The target is a thiol-disulfide isomerase or thioredoxin from Thermoleophilum album.

Target sequence: MGDGRFLNRAPSGARIALVVALTVSLSACGAGQRDATRPVPRIQQAPPPLARLYAQPSTLRPADEKSLQRTLQGLRGYPVVVNKWASWCGPCRAEFPLLREAALRLGRRVAFVGLNSEDASGPARSFLREEPVPYPSLRDGDGALARSLGIERVFPATVFFDRRGRRTHVKYGPYRTLAELLSDVERYAL

Starting minibinder sequence: MMEEKIRRIREFLRRNGIDPDAAAIVVLPGTKIYKVKVREGDLTREYEVREVDDRLNIRLLAPRRR

Predicted structure:
């Protein structure tokens, strides 16, 4: 019973690849590493009204129509960019890095404010931890503040106000590039 | 323009028995696809609205937990 089966070389070559797959299970693959808290970026050396606006970056602030109007009145003399977002909105998340960068570049000349609309506060706070921005967001749980600004129920939306507080433009849908966003800030806010 | 497209989608939702005033529209970048989130009582439903050859189509996505 000498066995040609004994000649059948164990499929060692395939097993080598299998062992490599098991070393992939070295998988210190930091599944948990995505959850690390990111540092919150800050806008420095802003004029006093904007420095006050940015005192608590990447937070949800309680708001109603009166406090929204007080916020906008306090920003007179500066253009304002309001970004409407929700934690359940994938395209909102995708554009946040662009808004973060625009705010870091222009936030000393242009007020940036988020509007967290039609969202639950827990998920919204988690969103801001994962995608920190150097500016606050106003809480708009039922969408009433967005309606008072004349914004359609479309996510995301970015609203522009000039130095006099006039609404100059609404961009419906996400920005895809920083150049696109900066161009709209130049055209509709500055 | 996006405003006219939003108006067309809202009218399309109405014709399909979906209250457009209960609908939030999510714009997907670089596509003719829109996700529509609708509150229907205690439930939230998601639809995909797609434009193909100037026509709108709709399908219900799997129900999502809140």
């Amino acid at each position: 019973m000498g066995d040609g089966r004994f000649l059948n070389r164990a499929p060692s070559g395939a097993r080598i690849a299998l062992v490599v797959a098991l070393t992939v299970s070295l998988s210190a693959c930091g599944a948990g590493q995505r959850d690390a808290t990111r540092p919150v970026p800050r806008i420095q050396q802003a004029p006093p009204p904007l420095a006050r606006l940015y005192a608590q970056p990447s937070t949800l602030r309680p708001a109603d129509e009166k406090s929204l109007q007080r916020t906008l009145q306090g920003l007179r003399g500066y253009p304002v960019v309001v970004n409407k977002w929700a934690s359940w909105c994938g395209p909102c998340r995708a554009e946040f890095p662009l808004l973060r960068e625009a705010a870091l570049r222009l936030g000393r000349r242009v007020a940036f404010v988020g509007l967290n609309s039609e969202d639950a506060s827990g998920p919204a706070r988690s969103f801001l931890r994962e995608e920190p921005v150097p500016y606050p967001s106003l809480r708009d749980g039922d969408g009433a503040l967005a309606r008072s600004l004349g914004i359609e129920r479309v996510f995301p939306a970015t609203v522009f106000f000039d130095r006099r507080g006039r609404r100059t433009h609404v961009k419906y849908g996400p920005y895809r590039t920083l150049a696109e966003l900066l161009s709209d800030v130049e055209r509709y806010a500055l | 323009m996006m405003e006219e497209k939003i108006r067309r989608i809202r009218e399309f939702l109405r014709r399909n028995g979906i209250d457009p005033d209960a609908a939030a529209i999510v714009v997907l970048p670089g596509t003719k696809i829109y996700k529509v989130k609708v509150r229907e009582g205690d439930l939230t439903r998601e639809y995909e609205v797609r434009e193909v050859d100037d026509r709108l189509n709709i399908r219900l996505l799997a129900p999502r937990r809140r």

All structures and effects on binding described here are inferred by computation, and none has been measured.

Trial 1 introduces R59L into the starting binder, and computed binding goes down sharply. Binder R59 lies in the fourth strand and has no persistent contact with the target, yet the leucine variant cannot be placed on the target with confidence. The contacts do not explain this, although an indirect effect on the binder's fold is possible. The starting design remains the parent.

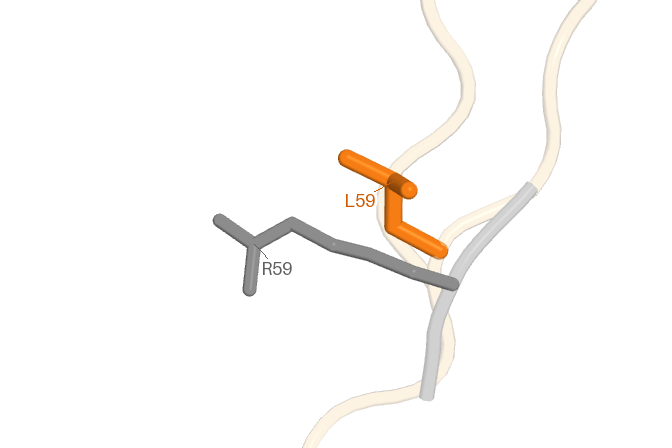
R59L is shown laid onto the parent's pose, with the old side chain gray and the new one orange; target residues, blue in close-ups, are too distant to be drawn here. Here and below, any dashes link polar atoms that lie close in one sampled model; the text counts only contacts that most of the models share.

In trial 2, R39K leaves predicted affinity essentially unchanged. Binder R39, in the second strand, only grazes target E118, and the shorter lysine keeps the positive charge but has no lasting partner. That marginal contact appears to contribute little. The change is not kept.

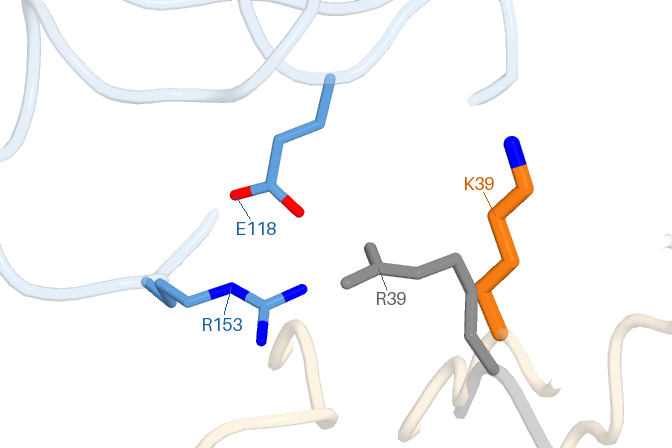
R39K is shown with target E118 and R153.

The change in trial 3, P29K, is predicted to be severely damaging. In the parent, binder P29 sits in the loop after the first strand and rests against target P91, P174 and R176. With lysine, no reliable binding mode emerges. A flexible, charged side chain probably substitutes poorly for a compact ring that restrains the loop, particularly between two target prolines and near an arginine. P29 stays.

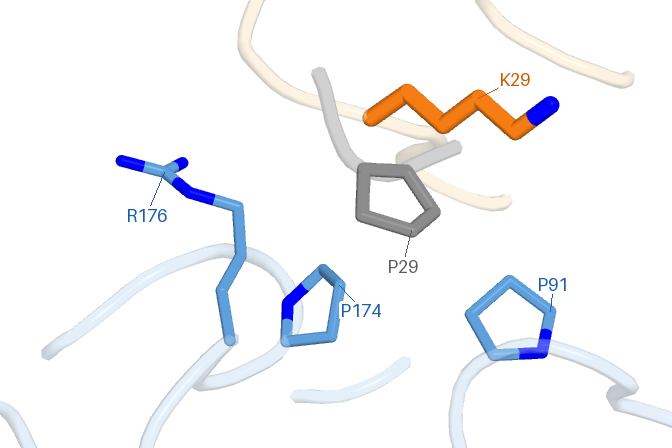
P29K is shown with target P91, P174 and R176.

Trial 4 combines A23W+K37N, and predicted affinity decreases steeply. Binder A23 is a loop residue that brushes target R153, while K37, in the second strand, lies against target W88. The variant's position on the target is uncertain. Tryptophan may crowd the loop, or asparagine may be too short to cover the W88 ring, but the two effects cannot be separated. Neither change is retained.

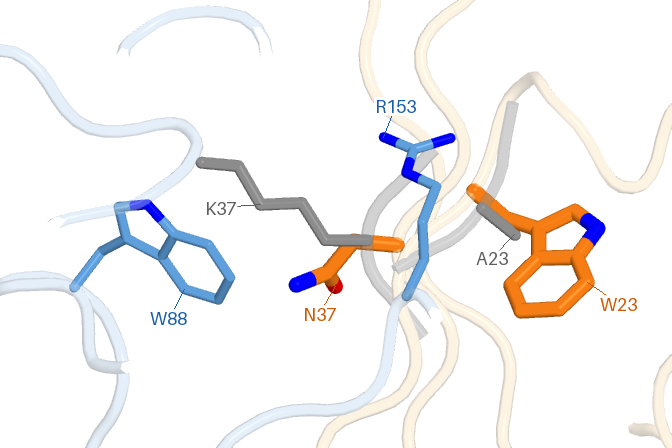
A23W+K37N is shown with target W88 and R153.

With E3Q in trial 5, computed binding goes up. Binder residue 3, in the first helix, lies against target Y172 both before and after the change. Glutamine has nearly the shape of glutamate without its charge, which may make it easier to hold against an aromatic ring, although no new contact accounts for the gain. This variant becomes the parent.

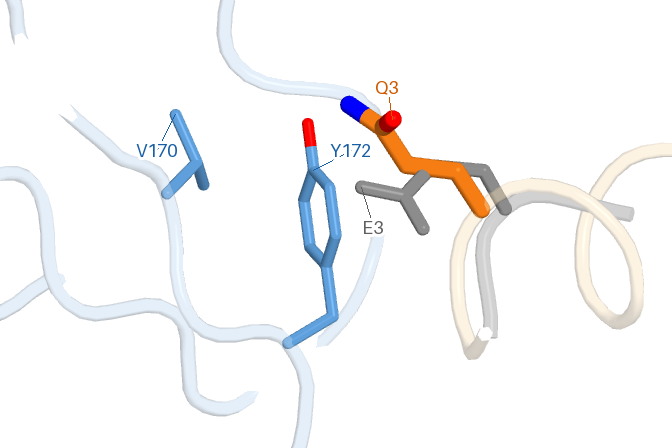
E3Q is shown with target V170 and Y172.

Trial 6 makes the change I6Y, and predicted affinity decreases. From the first helix, binder I6 contacts target V154 and Y172. Tyrosine keeps V154 but exchanges Y172 for target E152, while binder A23 gains a backbone hydrogen bond to target R153. The aliphatic side chain seems to fit between V154 and Y172 better than the longer aromatic one, and the added bond does not compensate. The parent keeps I6.

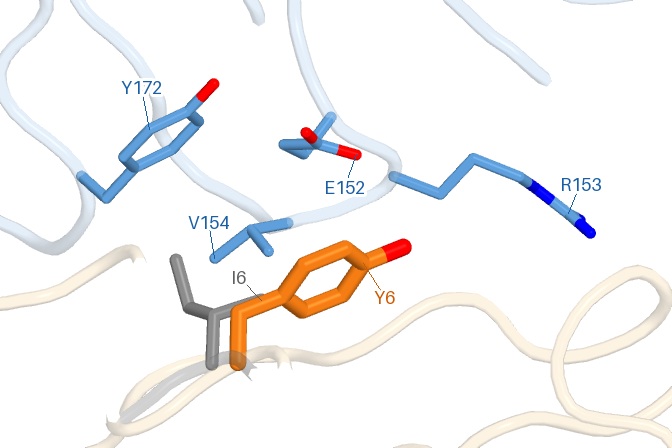
I6Y is shown with target E152, R153, V154 and Y172.

A24V, in trial 7, is predicted to be tolerated, with no clear gain. Binder residue 24 belongs to the first strand and touches target F155 as either alanine or valine. There appears to be room for a slightly larger nonpolar group, but it finds no additional partner. Alanine is retained.

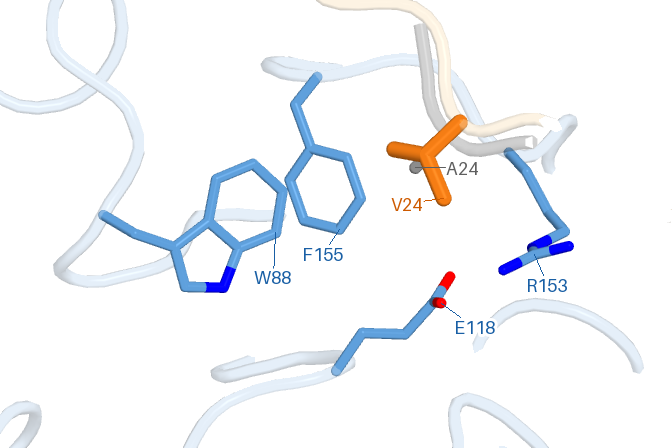
A24V is shown with target W88, E118, R153 and F155.

In trial 8, A22I sends computed binding far down. Binder A22, in the loop before the first strand, has only a glancing contact with target R153, whereas I22 forms a backbone hydrogen bond to it. Binder M2 also gains target V154, and A24 gains target W88. However, binder Q3 loses Y172, I6 loses both V154 and Y172, and R10 comes close to the like-charged R153. The bulkier residue seems to shift the binder at the expense of its helix contacts, and it is discarded.

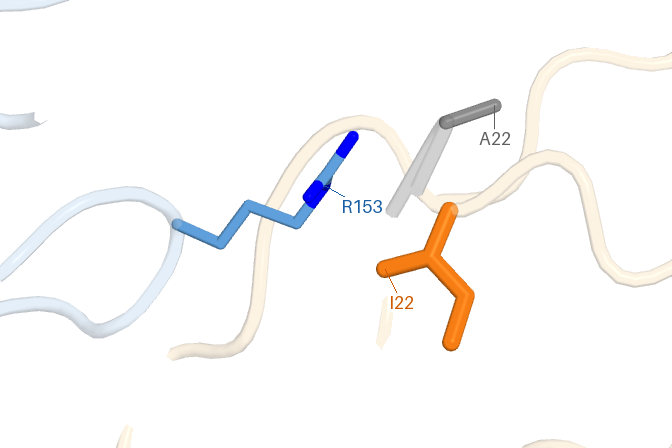
A22I is shown with target R153.

Predicted affinity holds about level with K37Y in trial 9. The aliphatic stretch of binder K37 and the ring of Y37 both lie against target W88. Either can offer a nonpolar surface to the tryptophan, so a positive charge does not seem essential here. The parent is unchanged.

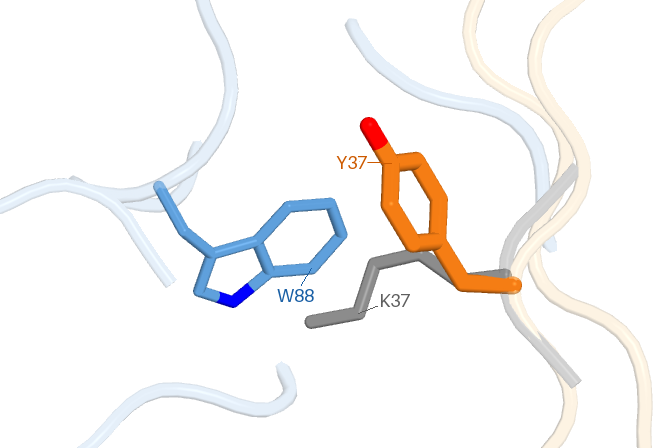
K37Y is shown with target W88.

Trial 10 introduces A22V, which is predicted to be damaging, though less so than isoleucine. Binder V22 likewise replaces a faint contact with a backbone hydrogen bond to target R153, this time without losses elsewhere. The contacts alone do not explain the decline. Both substitutes branch at the beta carbon, which may strain a loop that accommodates alanine. A22 stays.

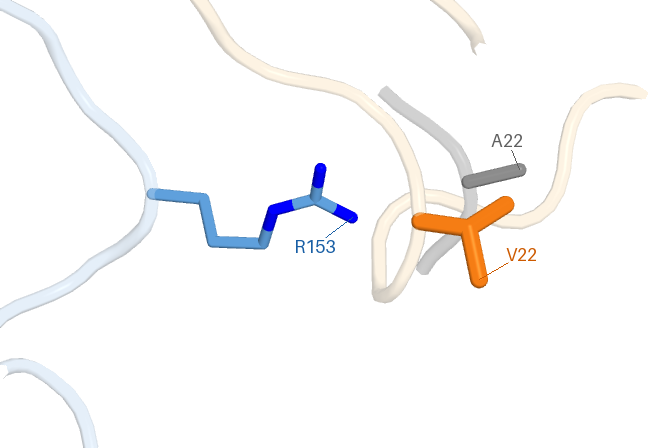
A22V is shown with target R153.

Computed binding goes down with L28H in trial 11. Binder residue 28, just past the first strand, contacts target P91 in both designs. The more polar histidine is probably a poorer partner than leucine for the hydrocarbon ring of proline, even though the contact survives. The change is dropped.

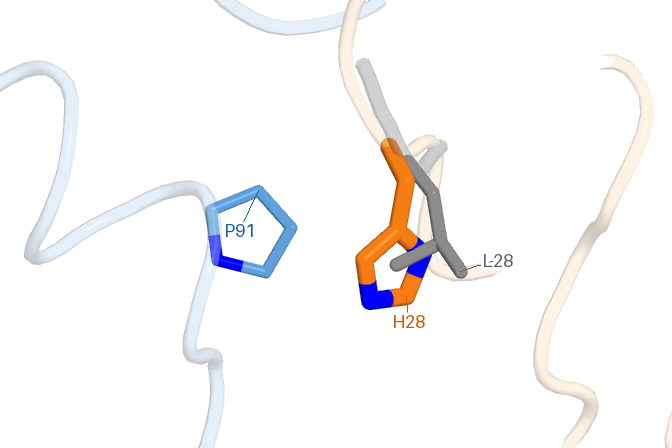
L28H is shown with target P91.

Trial 12 combines M1S+K37R, and predicted affinity increases. Binder residue 1 does not engage the target consistently as either methionine or serine, and R37 lies against target W88 as K37 did. The flat, charged end of arginine is generally well suited to a tryptophan face, which could contribute, but neither change is tested alone and the gain belongs to the pair. Both pass into the new parent.

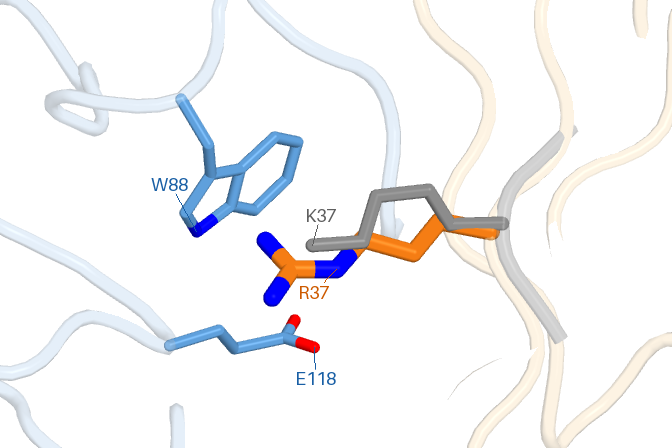
K37R is shown with target W88 and E118.

In trial 13, V26I makes no appreciable difference to computed binding. In the current parent, binder V26 in the first strand contacts target W88 and P91, and isoleucine does the same. Both residues are nonpolar, beta-branched and suited to a strand, so the extra carbon apparently adds little. Valine remains.

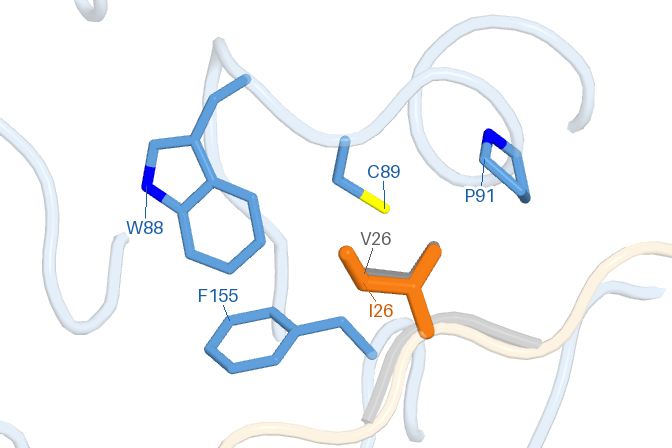
V26I is shown with target W88, C89, P91 and F155.

T31G, the change in trial 14, is predicted to be advantageous. Neither threonine nor glycine at this binder loop position makes a sustained contact with the target. Nearby, binder P29 loses target P91 and R176 while keeping P174, so the contacts offer no explanation for the gain. Glycine may allow the loop a more relaxed backbone conformation. This variant becomes the parent.

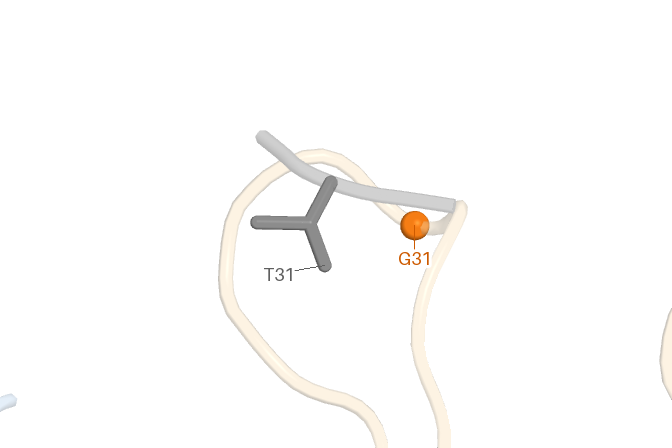
T31G is shown with the old binder laid onto the new pose and no target residue near enough to be drawn.

With A23R in trial 15, predicted affinity decreases greatly. Binder A23 only skims target R153, whereas R23 forms a salt bridge with target E118 and brings its positive charge near R153. Binder D21 gains a salt bridge with R153 and A24 reaches target W88, but R10 also approaches R153 and I6 loses target Y172. Repulsion and the disturbed helix contact plausibly outweigh the new ion pairs. Size may matter too, as A23W hints, although that change was not made alone. A23 is kept.

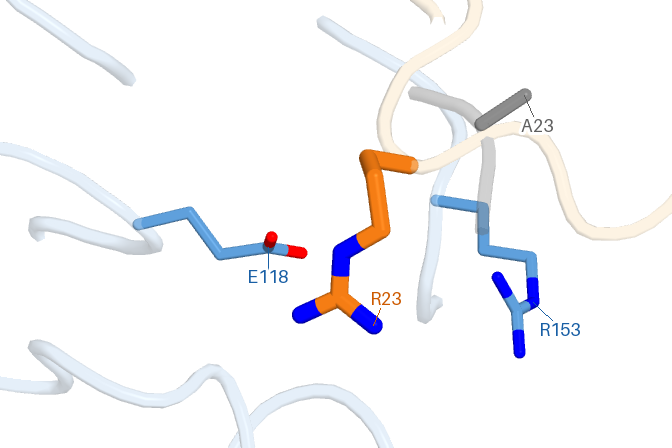
A23R is shown with target E118 and R153.

Trial 16 applies R39K to the current parent, and computed binding stays about the same. Neither side chain at binder position 39 holds a contact with the target. Binder P29 regains target R176 without evident benefit, which suggests that this contact is of minor importance. The change is not adopted.

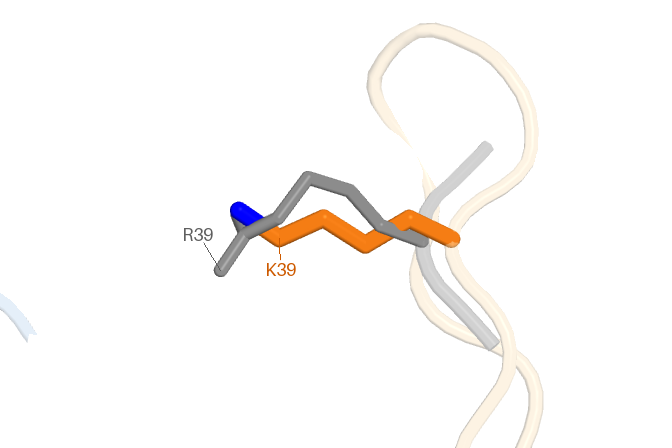
R39K is shown with no target residue close enough to be drawn.

The best design is the variant from trial 14, which carries M1S+E3Q+T31G+K37R. Its predicted affinity is far higher than that of the starting binder, and its interface is modelled with confidence.

Final minibinder sequence: SMQEKIRRIREFLRRNGIDPDAAAIVVLPGGKIYKVRVREGDLTREYEVREVDDRLNIRLLAPRRR

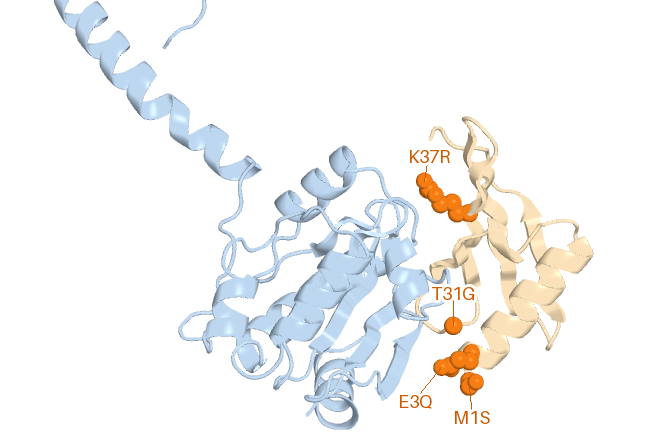
The final complex is shown with the target pale blue, the binder pale orange and the side chains that differ from the start as orange spheres.

For this target, the predictions favor a binder strand that pairs with an exposed stretch of target backbone. Binder I25 forms backbone hydrogen bonds with target R153 and F155, and V27 does so with F155 while resting against G173 and P174. Small or branched nonpolar side chains suit the positions alongside, with alanine or valine at 24 against target F155, and valine or isoleucine at 26 against W88 and P91. In the following loop, the models prefer leucine at 28 against target P91, proline at 29 against P174, and glycine at 31, which acts without a direct contact.

On the binder's first helix, M2, Q3 and I6 cover target Y172, and I6 also reaches V154. Neutral glutamine is favored over glutamate at 3, and isoleucine over tyrosine at 6. Target W88 accepts a long or aromatic side chain at binder position 37, where the final design has arginine. Near target R153, binder D21 supplies a backbone hydrogen bond, and alanine is the preferred residue among those tried at 22 and 23.

The predictions argue against enlarging those two alanines, bringing more positive charge near target R153, placing histidine at 28 or lysine at 29, and substituting leucine for binder R59 despite its distance from the target. They also give no reason to pursue an extra hydrogen bond or salt bridge when it costs the helix its contact with target Y172.